Scientist: The target is the Obg domain of the GTPase Obg from Halorhodospira halophila: MRFVDEVTFVVRAGDGGDGCVHFRREKYVPRGGPDGGDGGRGGSVYLEGDEGLNTLVDYRHDRFFSAESGEAGGGRQCTGRSGVDRILPVPVGTLVMDEGTGEVIGDVTRDGERLLVAAGGRGGLGNLHFKSSTNRAPRQSTEGTAGESRELRLELQLL

The starting nanobody, numbered sequentially along its chain, is: QVKLQESGGGLVQPGGSLRLSCASSVPISSFQYMGWYRQAPGKQRELVAGIVGSGLAFYADSVKGRFTISRDDAKNTVFLQMNSLTTEDTAVYYCNARIWRRGEAYNYWGQGTQVTVSS

Predicted structure:
């Protein structure tokens, strides 16, 4: 089998947003209970088959693509907004590999088929999640997790 | 306001080395990506090297093995070590930083620093 086109580029999924440390403000109370919200999920990166494309040339000029990170959590139990996914169009017949490991990630064989290539990070937990009978005003939260980064090799295959 | 300032350019003989620096007015951990691009007279701007927060770096084929990109988050600075320079490396070198937040993509550029390789 011969391929007609080959590129490498880096993708970075969005990070999850951090959880928030926040406390309610109540009249005549020096310190209210915890109300910090969770961070949002990071966006993921996908490749999507497009039968109208027959070359990978659009990926030779710029070699970095990302999805949006999630936003941090806020007070009043507000969950941070999740990041928008990134959809990268490729020709049908594109073989996708992780350049660093040599692993085949997948093969995009149909128009509209999506292949996940980098997963977004998880949102962090706000301080509300740490409230207990022995810790009624916790000052802890968790960070969002990092989104995946990969160097991809794409090969457009001939029949 | 985000500002990127390149330094370290200059005149060097073939086979020589230079180290470029790109100082950021904001923490570089806030960006999803930083990279170096170059533009020679009469040519389009082209990628030289890029780096993401995980330390994953990538290079144009023409500089691979000769150039090294690195970052120092404590100094808010990205570096480009350029070794074994040739006259084909003569260009203005630009620092680039990117972030996608709140539904918008932001793309920041420095003013550039001249690198001239000649005997």
């Amino acid at each position: 089998m011969r391929f007609v086109d080959e590129v490498t580029f880096v993708v970075r999924a969005g990070d999850g947003g951090d959880g928030c440390v926040h406390f309610r403000r109540e009249k005549y109370v020096p310190r209210g209970g915890p109300d910090g919200g969770d961070g949002g999920r990071g966006g993921s990166v996908y490749l999507e088959g497009d039968e109208g494309l027959n070359t990978l040339v659009d990926y030779r000029h710029d070699r970095f693509f990302s999805a949006e990170s999630g936003e941090a959590g806020g007070g009043r139990q507000c969950t941070g907004r999740s990041g928008v996914d990134r959809i990268l169009p490729v020709p049908v017949g594109t073989l996708v590999m992780d350049e660093g490991t040599g692993e085949v990630i997948g093969d995009v064989t149909r128009d509209g088929e999506r292949l996940l290539v980098a997963a977004g990070g998880r949102g962090g937990l706000g301080n509300l999640h740490f409230k207990s009978s022995t810790n009624r005003a916790p000052r802890q939260s968790t960070e969002g997790t990092a989104g995946e980064s990969r160097e991809l090799r794409l090969e457009l295959q001939l029949l | 306001q985000v500002k990127l300032q390149e330094s370290g350019g200059g005149l060097v003989q073939p086979g020589g080395s230079l180290r470029l620096s790109c100082a950021s007015s904001v923490p570089i951990s806030s960006f999803q990506y930083m990279g170096w691009y170059r533009q020679a007279p009469g040519k389009q701007r082209e990628l030289v090297a890029g780096i993401v927060g995980s330390g994953l770096a990538f290079y144009a084929d023409s500089v691979k093995g000769r150039f090294t990109i690195s970052r120092d988050d404590a100094k808010n600075t990205v570096f480009l070590q350029m070794n074994s320079l040739t006259t084909e490396d003569t260009a203005v070198y630009y620092c680039n930083a990117r972030i996608w937040r709140r539904g918008e993509a932001y793309n920041y550029w420095g003013q550039g620093t001249q690198v001239t390789v000649s005997s």

None of these binders has been made or tested, so all structures and binding effects are predictions.

Rate R98Y with W100Y, both in CDR3: helps, hurts, or neutral?

Colleague: The pair is predicted to hurt. Tyr98 packs on the target's Phe64, whereas Arg98 forms a salt bridge with its Asp62. Tyr100, smaller than tryptophan, keeps target Ala67 and Arg86 and adds Ser66, but loses Glu68 and Val84. Either change could be responsible. The starting design remains our template, the best so far.

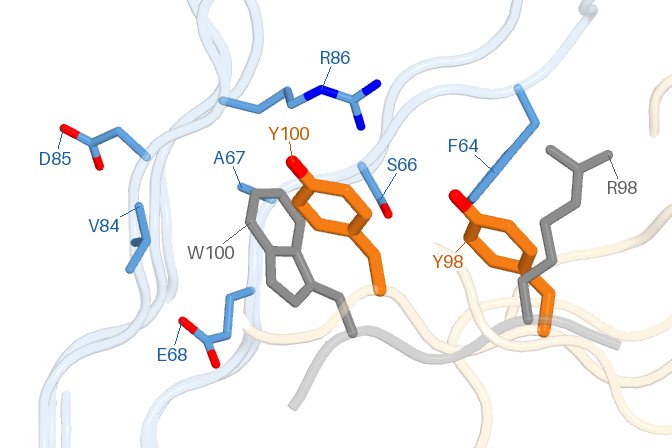
W100Y and R98Y near target Phe64, Ser66 and Arg86, with old side chains gray, new ones orange and target residues blue. Throughout, dashed lines are the polar contacts of just the one model drawn; some don't hold up in repeat predictions, and the text doesn't count them.

Scientist: Can Y33I in CDR1 with V52W in CDR2 be regarded as beneficial?

Colleague: No, the prediction is strongly detrimental. Both original residues pack on the target's Phe64, and the variant has no reliable binding pose. Tryptophan may crowd that spot, or branched isoleucine may fit poorly.

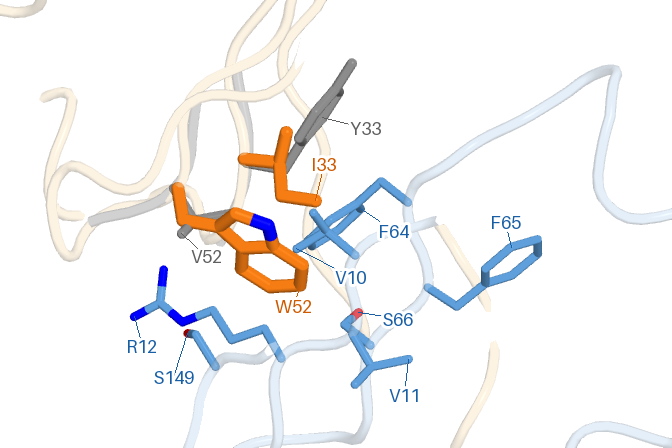
V52W and Y33I overlaid on the template's pose, near target Val10, Arg12 and Phe64.

Scientist: Characterise the effect of Q32R, in CDR1.

Colleague: Very unfavourable, in the model. Gln32 hydrogen-bonds to the target's Ser66 and Ala67 backbone, and through its own backbone to Arg12. With arginine, no convincing pose emerges. Glutamine's amide both donates and accepts hydrogen bonds, while arginine's longer side chain only donates and brings positive charge near Arg12, which may explain the loss.

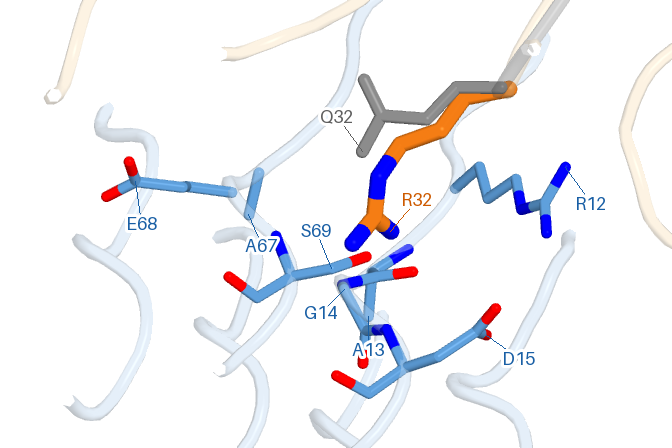
Q32R overlaid on the template's pose, near target Arg12, Ala67 and Glu68.

Scientist: Would G55R in CDR2 with R98E bind better or worse than the template?

Colleague: Worse, by prediction. Position 55 makes no lasting contact either way. Glu98 trades the bridge to target Asp62 for packing on Phe64 and a hydrogen bond to Ser66. The binder's Trp100 also bonds to Ser66, while its Gln32 loses that bond and its Leu56 leaves target Arg150. The new bonds may come at Gln32's expense.

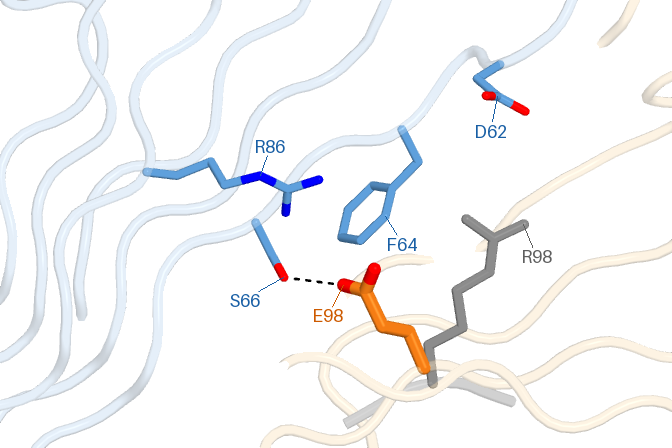
R98E with target Asp62, Phe64, Ser66 and Arg86.

Scientist: How do F31Y, F58W, Y59Q and R101Y rate together?

Colleague: They are expected to hurt badly. Tyr31 gains a backbone hydrogen bond to the target's Arg12, and Tyr101 a hydrogen bond to its Glu71. In CDR2, though, Trp58 keeps Val10 but swaps Arg63 for Phe64, and Gln59 lacks Tyr59's backbone bond to Arg63. Releasing Arg63 is a plausible cost, though no mutation is isolated.

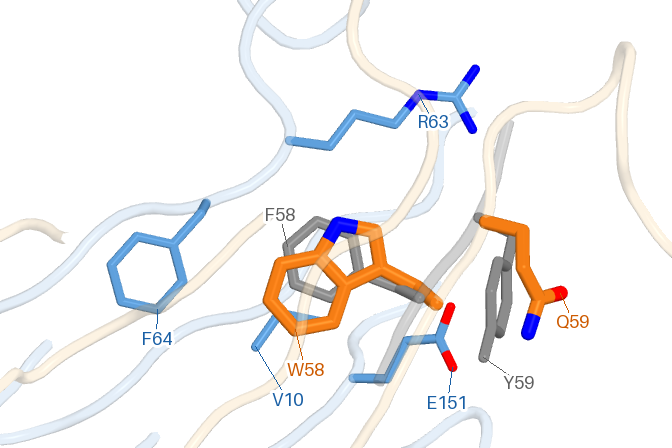
F58W and Y59Q with target Val10, Arg63 and Phe64.

Scientist: Is the set Y33L, R98E, W100F and R102G beneficial?

Colleague: No, it is modelled as highly detrimental. Leu33 still packs on target Phe64, Phe100 swaps Val84 for Ser66, and Glu98 leaves Asp62 to bond with Ser66 and Arg86. Gly102 keeps the backbone bond to Glu68 but cannot form Arg102's salt bridge with Glu71. The binder's Gln32 also loses its bond to Arg12, and its Leu56 leaves Val10, so the disturbance seems to spread.

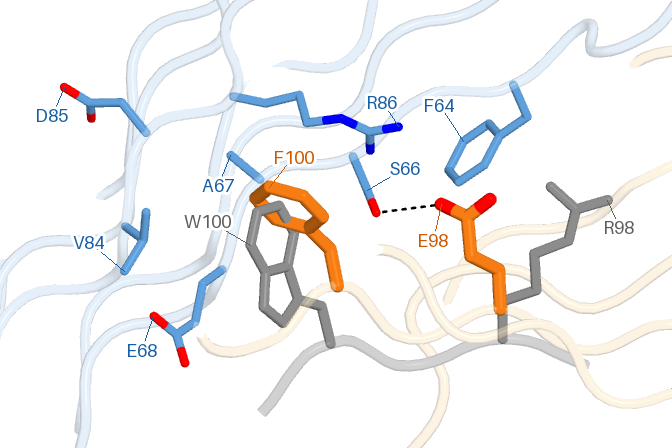
W100F and R98E with target Phe64, Ser66, Glu68 and Arg86.

Scientist: What is the effect of Q32N with Y33I?

Colleague: Predicted binding suffers greatly, and the pose becomes uncertain. Asparagine keeps the amide but is one carbon shorter, perhaps too short to reach the target's Ser66 and Ala67. Isoleucine also replaces the ring against its Phe64, so the blame cannot be assigned.

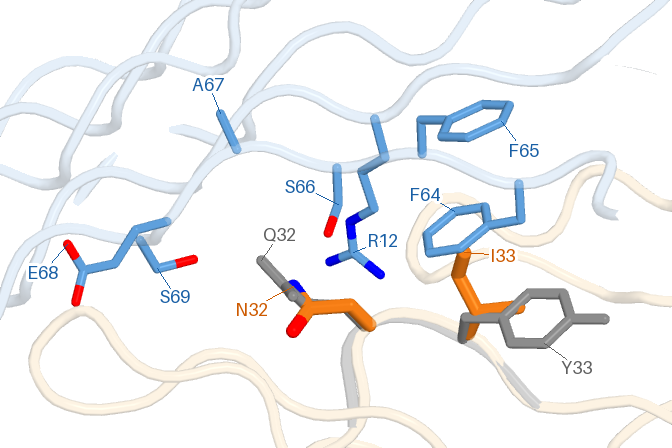
Q32N and Y33I overlaid on the template's pose, near target Arg12, Phe64, Ser66 and Ala67.

Scientist: Better or worse with Y33T, F58Y, W100R and R101E?

Colleague: Far worse, as computed, with no dependable pose to inspect. The mutations alter residues that pack on the target's Phe64, on Val10 and Arg63, and around Arg86, and they put an acid near its Glu68 and Glu71. Several causes are possible.

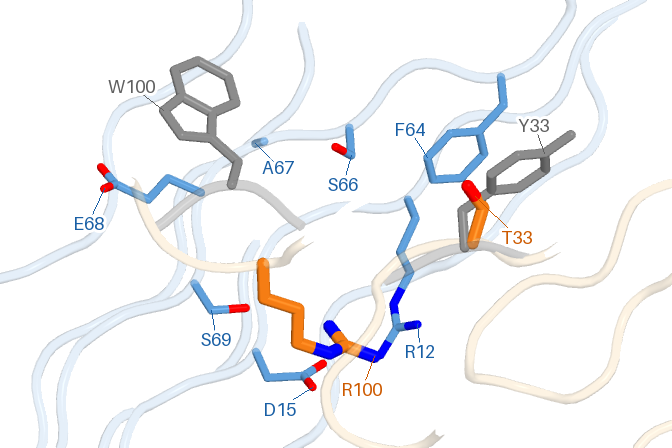
W100R and Y33T overlaid on the template's pose, near target Phe64, Ser66 and Glu68.

Scientist: Rate Y33M, R98Q, W100R and G103N.

Colleague: They are predicted to help, and this becomes the template. Flexible Met33 keeps the packing on target Phe64. Arg100 hydrogen-bonds to the Ser66 backbone and packs on Ser66 and Arg86, despite sharing the latter's charge. Gln98 gives up the Asp62 bridge and only grazes Phe64, while Asn103 loses the backbone bond to Glu68. The contacts don't readily explain the gain, but those lost bonds appear dispensable here.

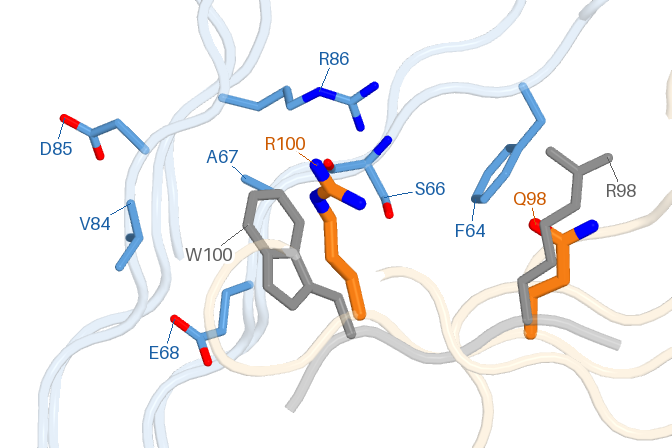
W100R and R98Q with target Phe64, Ser66 and Arg86.

Scientist: Can Q32F, F58I, R102K and N103K be considered beneficial?

Colleague: No, the predicted harm is large, and no trustworthy pose remains. Phenylalanine cannot make Gln32's side-chain hydrogen bonds, and Ile58 removes a ring lying against target Val10, Arg63 and Phe64. Those seem likelier causes than the lysines, which replace residues merely near the target's Arg81 and Glu68.

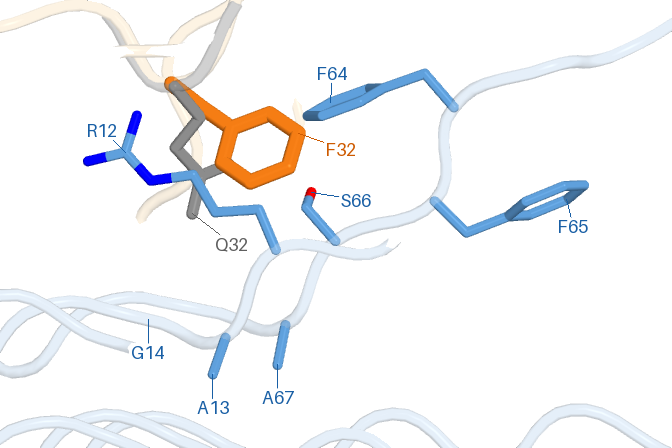
Q32F overlaid on the template's pose, near target Arg12, Ser66 and Ala67.

Scientist: Characterise M33F, R100F, N103G and E104Q.

Colleague: Unfavourable, by prediction. Phe33 keeps target Phe64, which the binder's Gln32 now touches too. Phe100 packs on Ser66, Ala67, Glu68 and Arg86 but cannot make Arg100's hydrogen bond to the Ser66 backbone. Gly103 only brushes Val84, and position 104 stays out of contact. The added packing may not repay the lost bond.

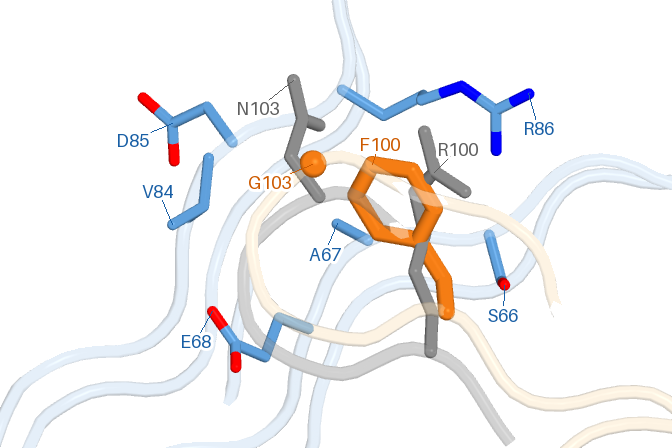
R100F and N103G with target Ser66, Ala67, Glu68 and Arg86.

Scientist: Would E104Q with N107K, both in CDR3, bind better or worse?

Colleague: Better, the model says, and both are carried forward. Neither original residue holds a steady contact; Gln104 just grazes the target's Glu68 and Lys107 stays clear. Contacts therefore explain little. A less negative loop might suit the acidic Glu68 and Glu71.

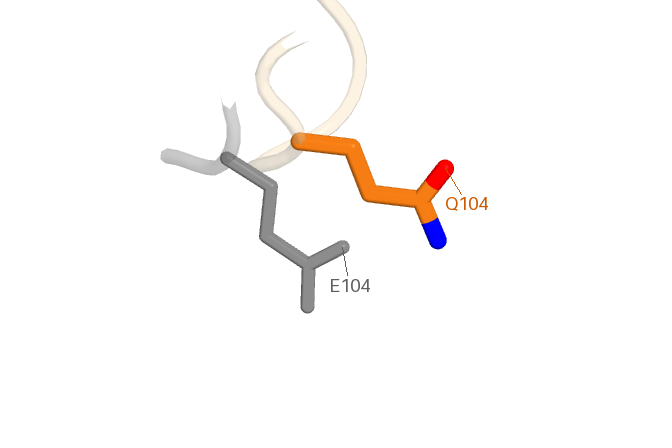
E104Q, with no target residue near enough to be drawn.

Scientist: Does V52T help, hurt, or neither?

Colleague: It is predicted to hurt severely. Val52 packs on the target's Phe64, whereas Thr52 only skims it, along with Val10, Arg12 and Ser149. The binder also loses Gln32's backbone bond to Arg12 and Asp61's salt bridge to Arg63. Threonine is about valine's size, so the likely problem is a hydroxyl where a nonpolar methyl fits.

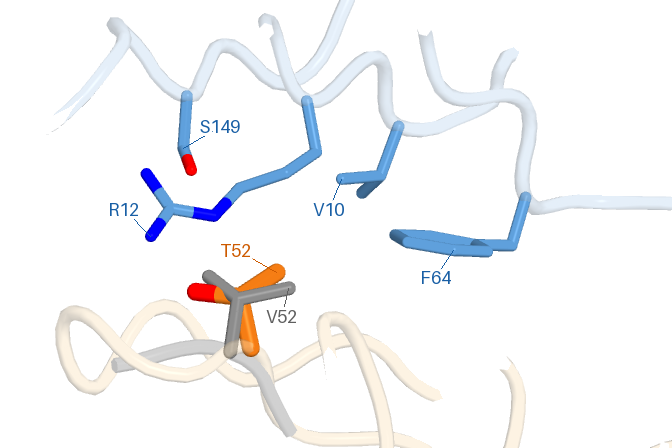
V52T with target Val10, Arg12, Phe64 and Ser149.

Scientist: Is R101H beneficial?

Colleague: No, it is computed to be about neutral, and the template keeps Arg101. Histidine gives up a salt bridge with target Glu71, only brushing it and Glu68. The binder's Gln32 and Arg100 lose some packing, while its Arg102 gains a backbone bond to Glu68 and nears the like-charged Arg81. The bridge may be worth little, or the changes may offset each other.

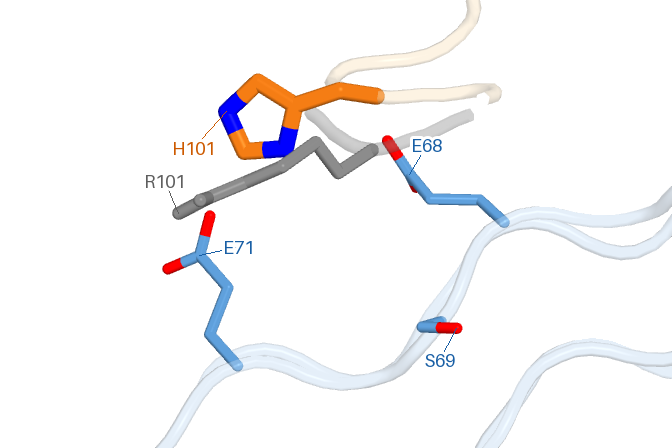
R101H with target Glu68, Ser69 and Glu71.

Scientist: What effect does A105D have?

Colleague: A favourable one: predicted binding improves, and it joins the template. Ala105 makes no steady contact, but Asp105 forms a salt bridge with the target's Arg86, perhaps also easing that residue's repulsion with the binder's Arg100. Binder residues Gln32, Val52 and Arg102 gain contacts with Phe64, Arg12 and Glu68 respectively, while Leu56, Asp61 and Arg100 lose theirs with Glu151, Arg63 and Ser66.

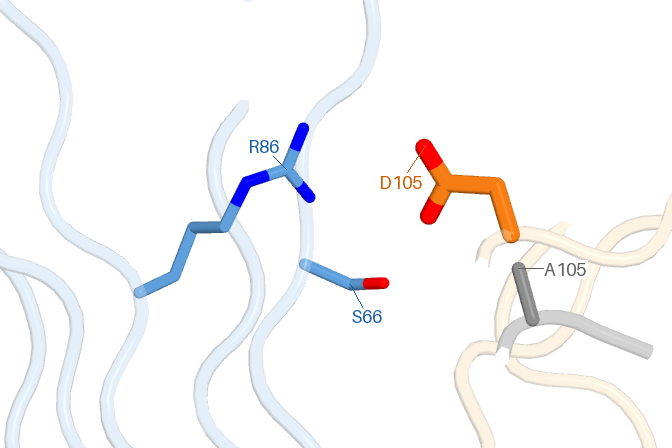
A105D with target Ser66 and Arg86.

Scientist: Better or worse with Q32F, S54R, Y59M and D105Y?

Colleague: Much worse, in the prediction, with no credible pose. The set removes the side chains that hydrogen-bond to target Ser66 and Ala67 and pair with Arg86, either of which could matter. It also alters Tyr59, whose backbone binds Arg63, and Ser54, which only grazes Ser149.

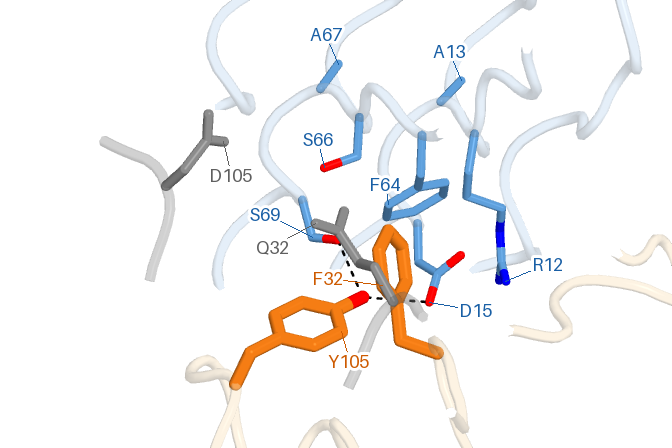
Q32F and D105Y with target Arg12, Phe64, Ser66 and Ala67.

Scientist: Rate F31Y with R102I.

Colleague: They are expected to hurt. Position 31 only brushes target Arg12 either way. Ile102 trades the backbone bond to Glu68 for packing on Glu71, Arg81 and Gly83. The binder's Leu56, Asp61 and Arg100 gain contacts, but Gln32 loses its packing on Phe64, Val52 on Arg12, and Arg100 on Arg86. A nonpolar residue may suit this charged patch poorly.

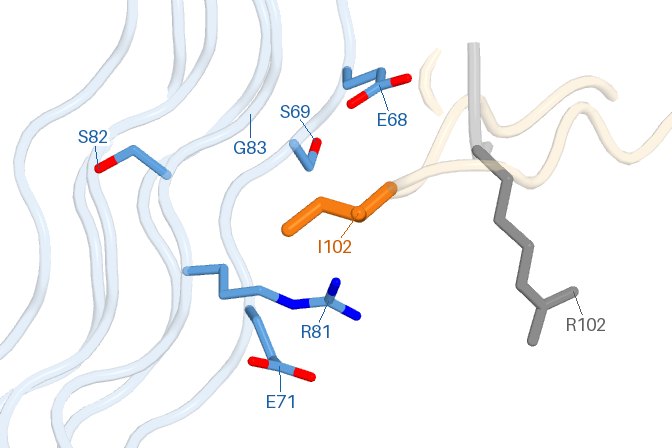
R102I with target Glu68, Glu71, Arg81 and Gly83.

Scientist: Which design is best overall?

Colleague: The template carrying Y33M, R98Q, W100R, G103N, E104Q, A105D and N107K. It is predicted to bind far better than the start, with a confidently modelled interface.

Its sequence is: QVKLQESGGGLVQPGGSLRLSCASSVPISSFQMMGWYRQAPGKQRELVAGIVGSGLAFYADSVKGRFTISRDDAKNTVFLQMNSLTTEDTAVYYCNAQIRRRNQDYKYWGQGTQVTVSS

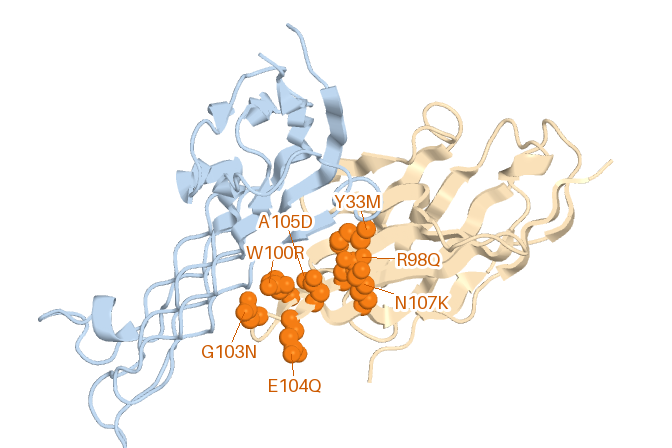
The final complex, with the target pale blue, the binder pale orange and side chains that differ from the start as orange spheres.

Scientist: So what does this target want from a binder?

Colleague: The predictions favour neutral glutamine at binder position 32, bonding to target Arg12, Ser66 and Ala67. Around the target's Phe64 they favour nonpolar packing from Met33, a compact Val52 and Phe58. The binder's Leu56 covers Val10, Ser149 and Arg150, while Leu47, Phe58 and the Tyr59 backbone hold Arg63.

In CDR3 they favour an acid at 105 to pair with target Arg86, and a backbone bond from Arg102 to Glu68. Arg100 and the less negative loop also do well, though only in combinations.

They argue against replacing Gln32 or putting a hydroxyl at 52, as single mutations at both sites show. More tentatively, avoid isoleucine or threonine at 33, a bulky residue at 52, and replacing Phe58, since these fare badly but only ever appear alongside other mutations.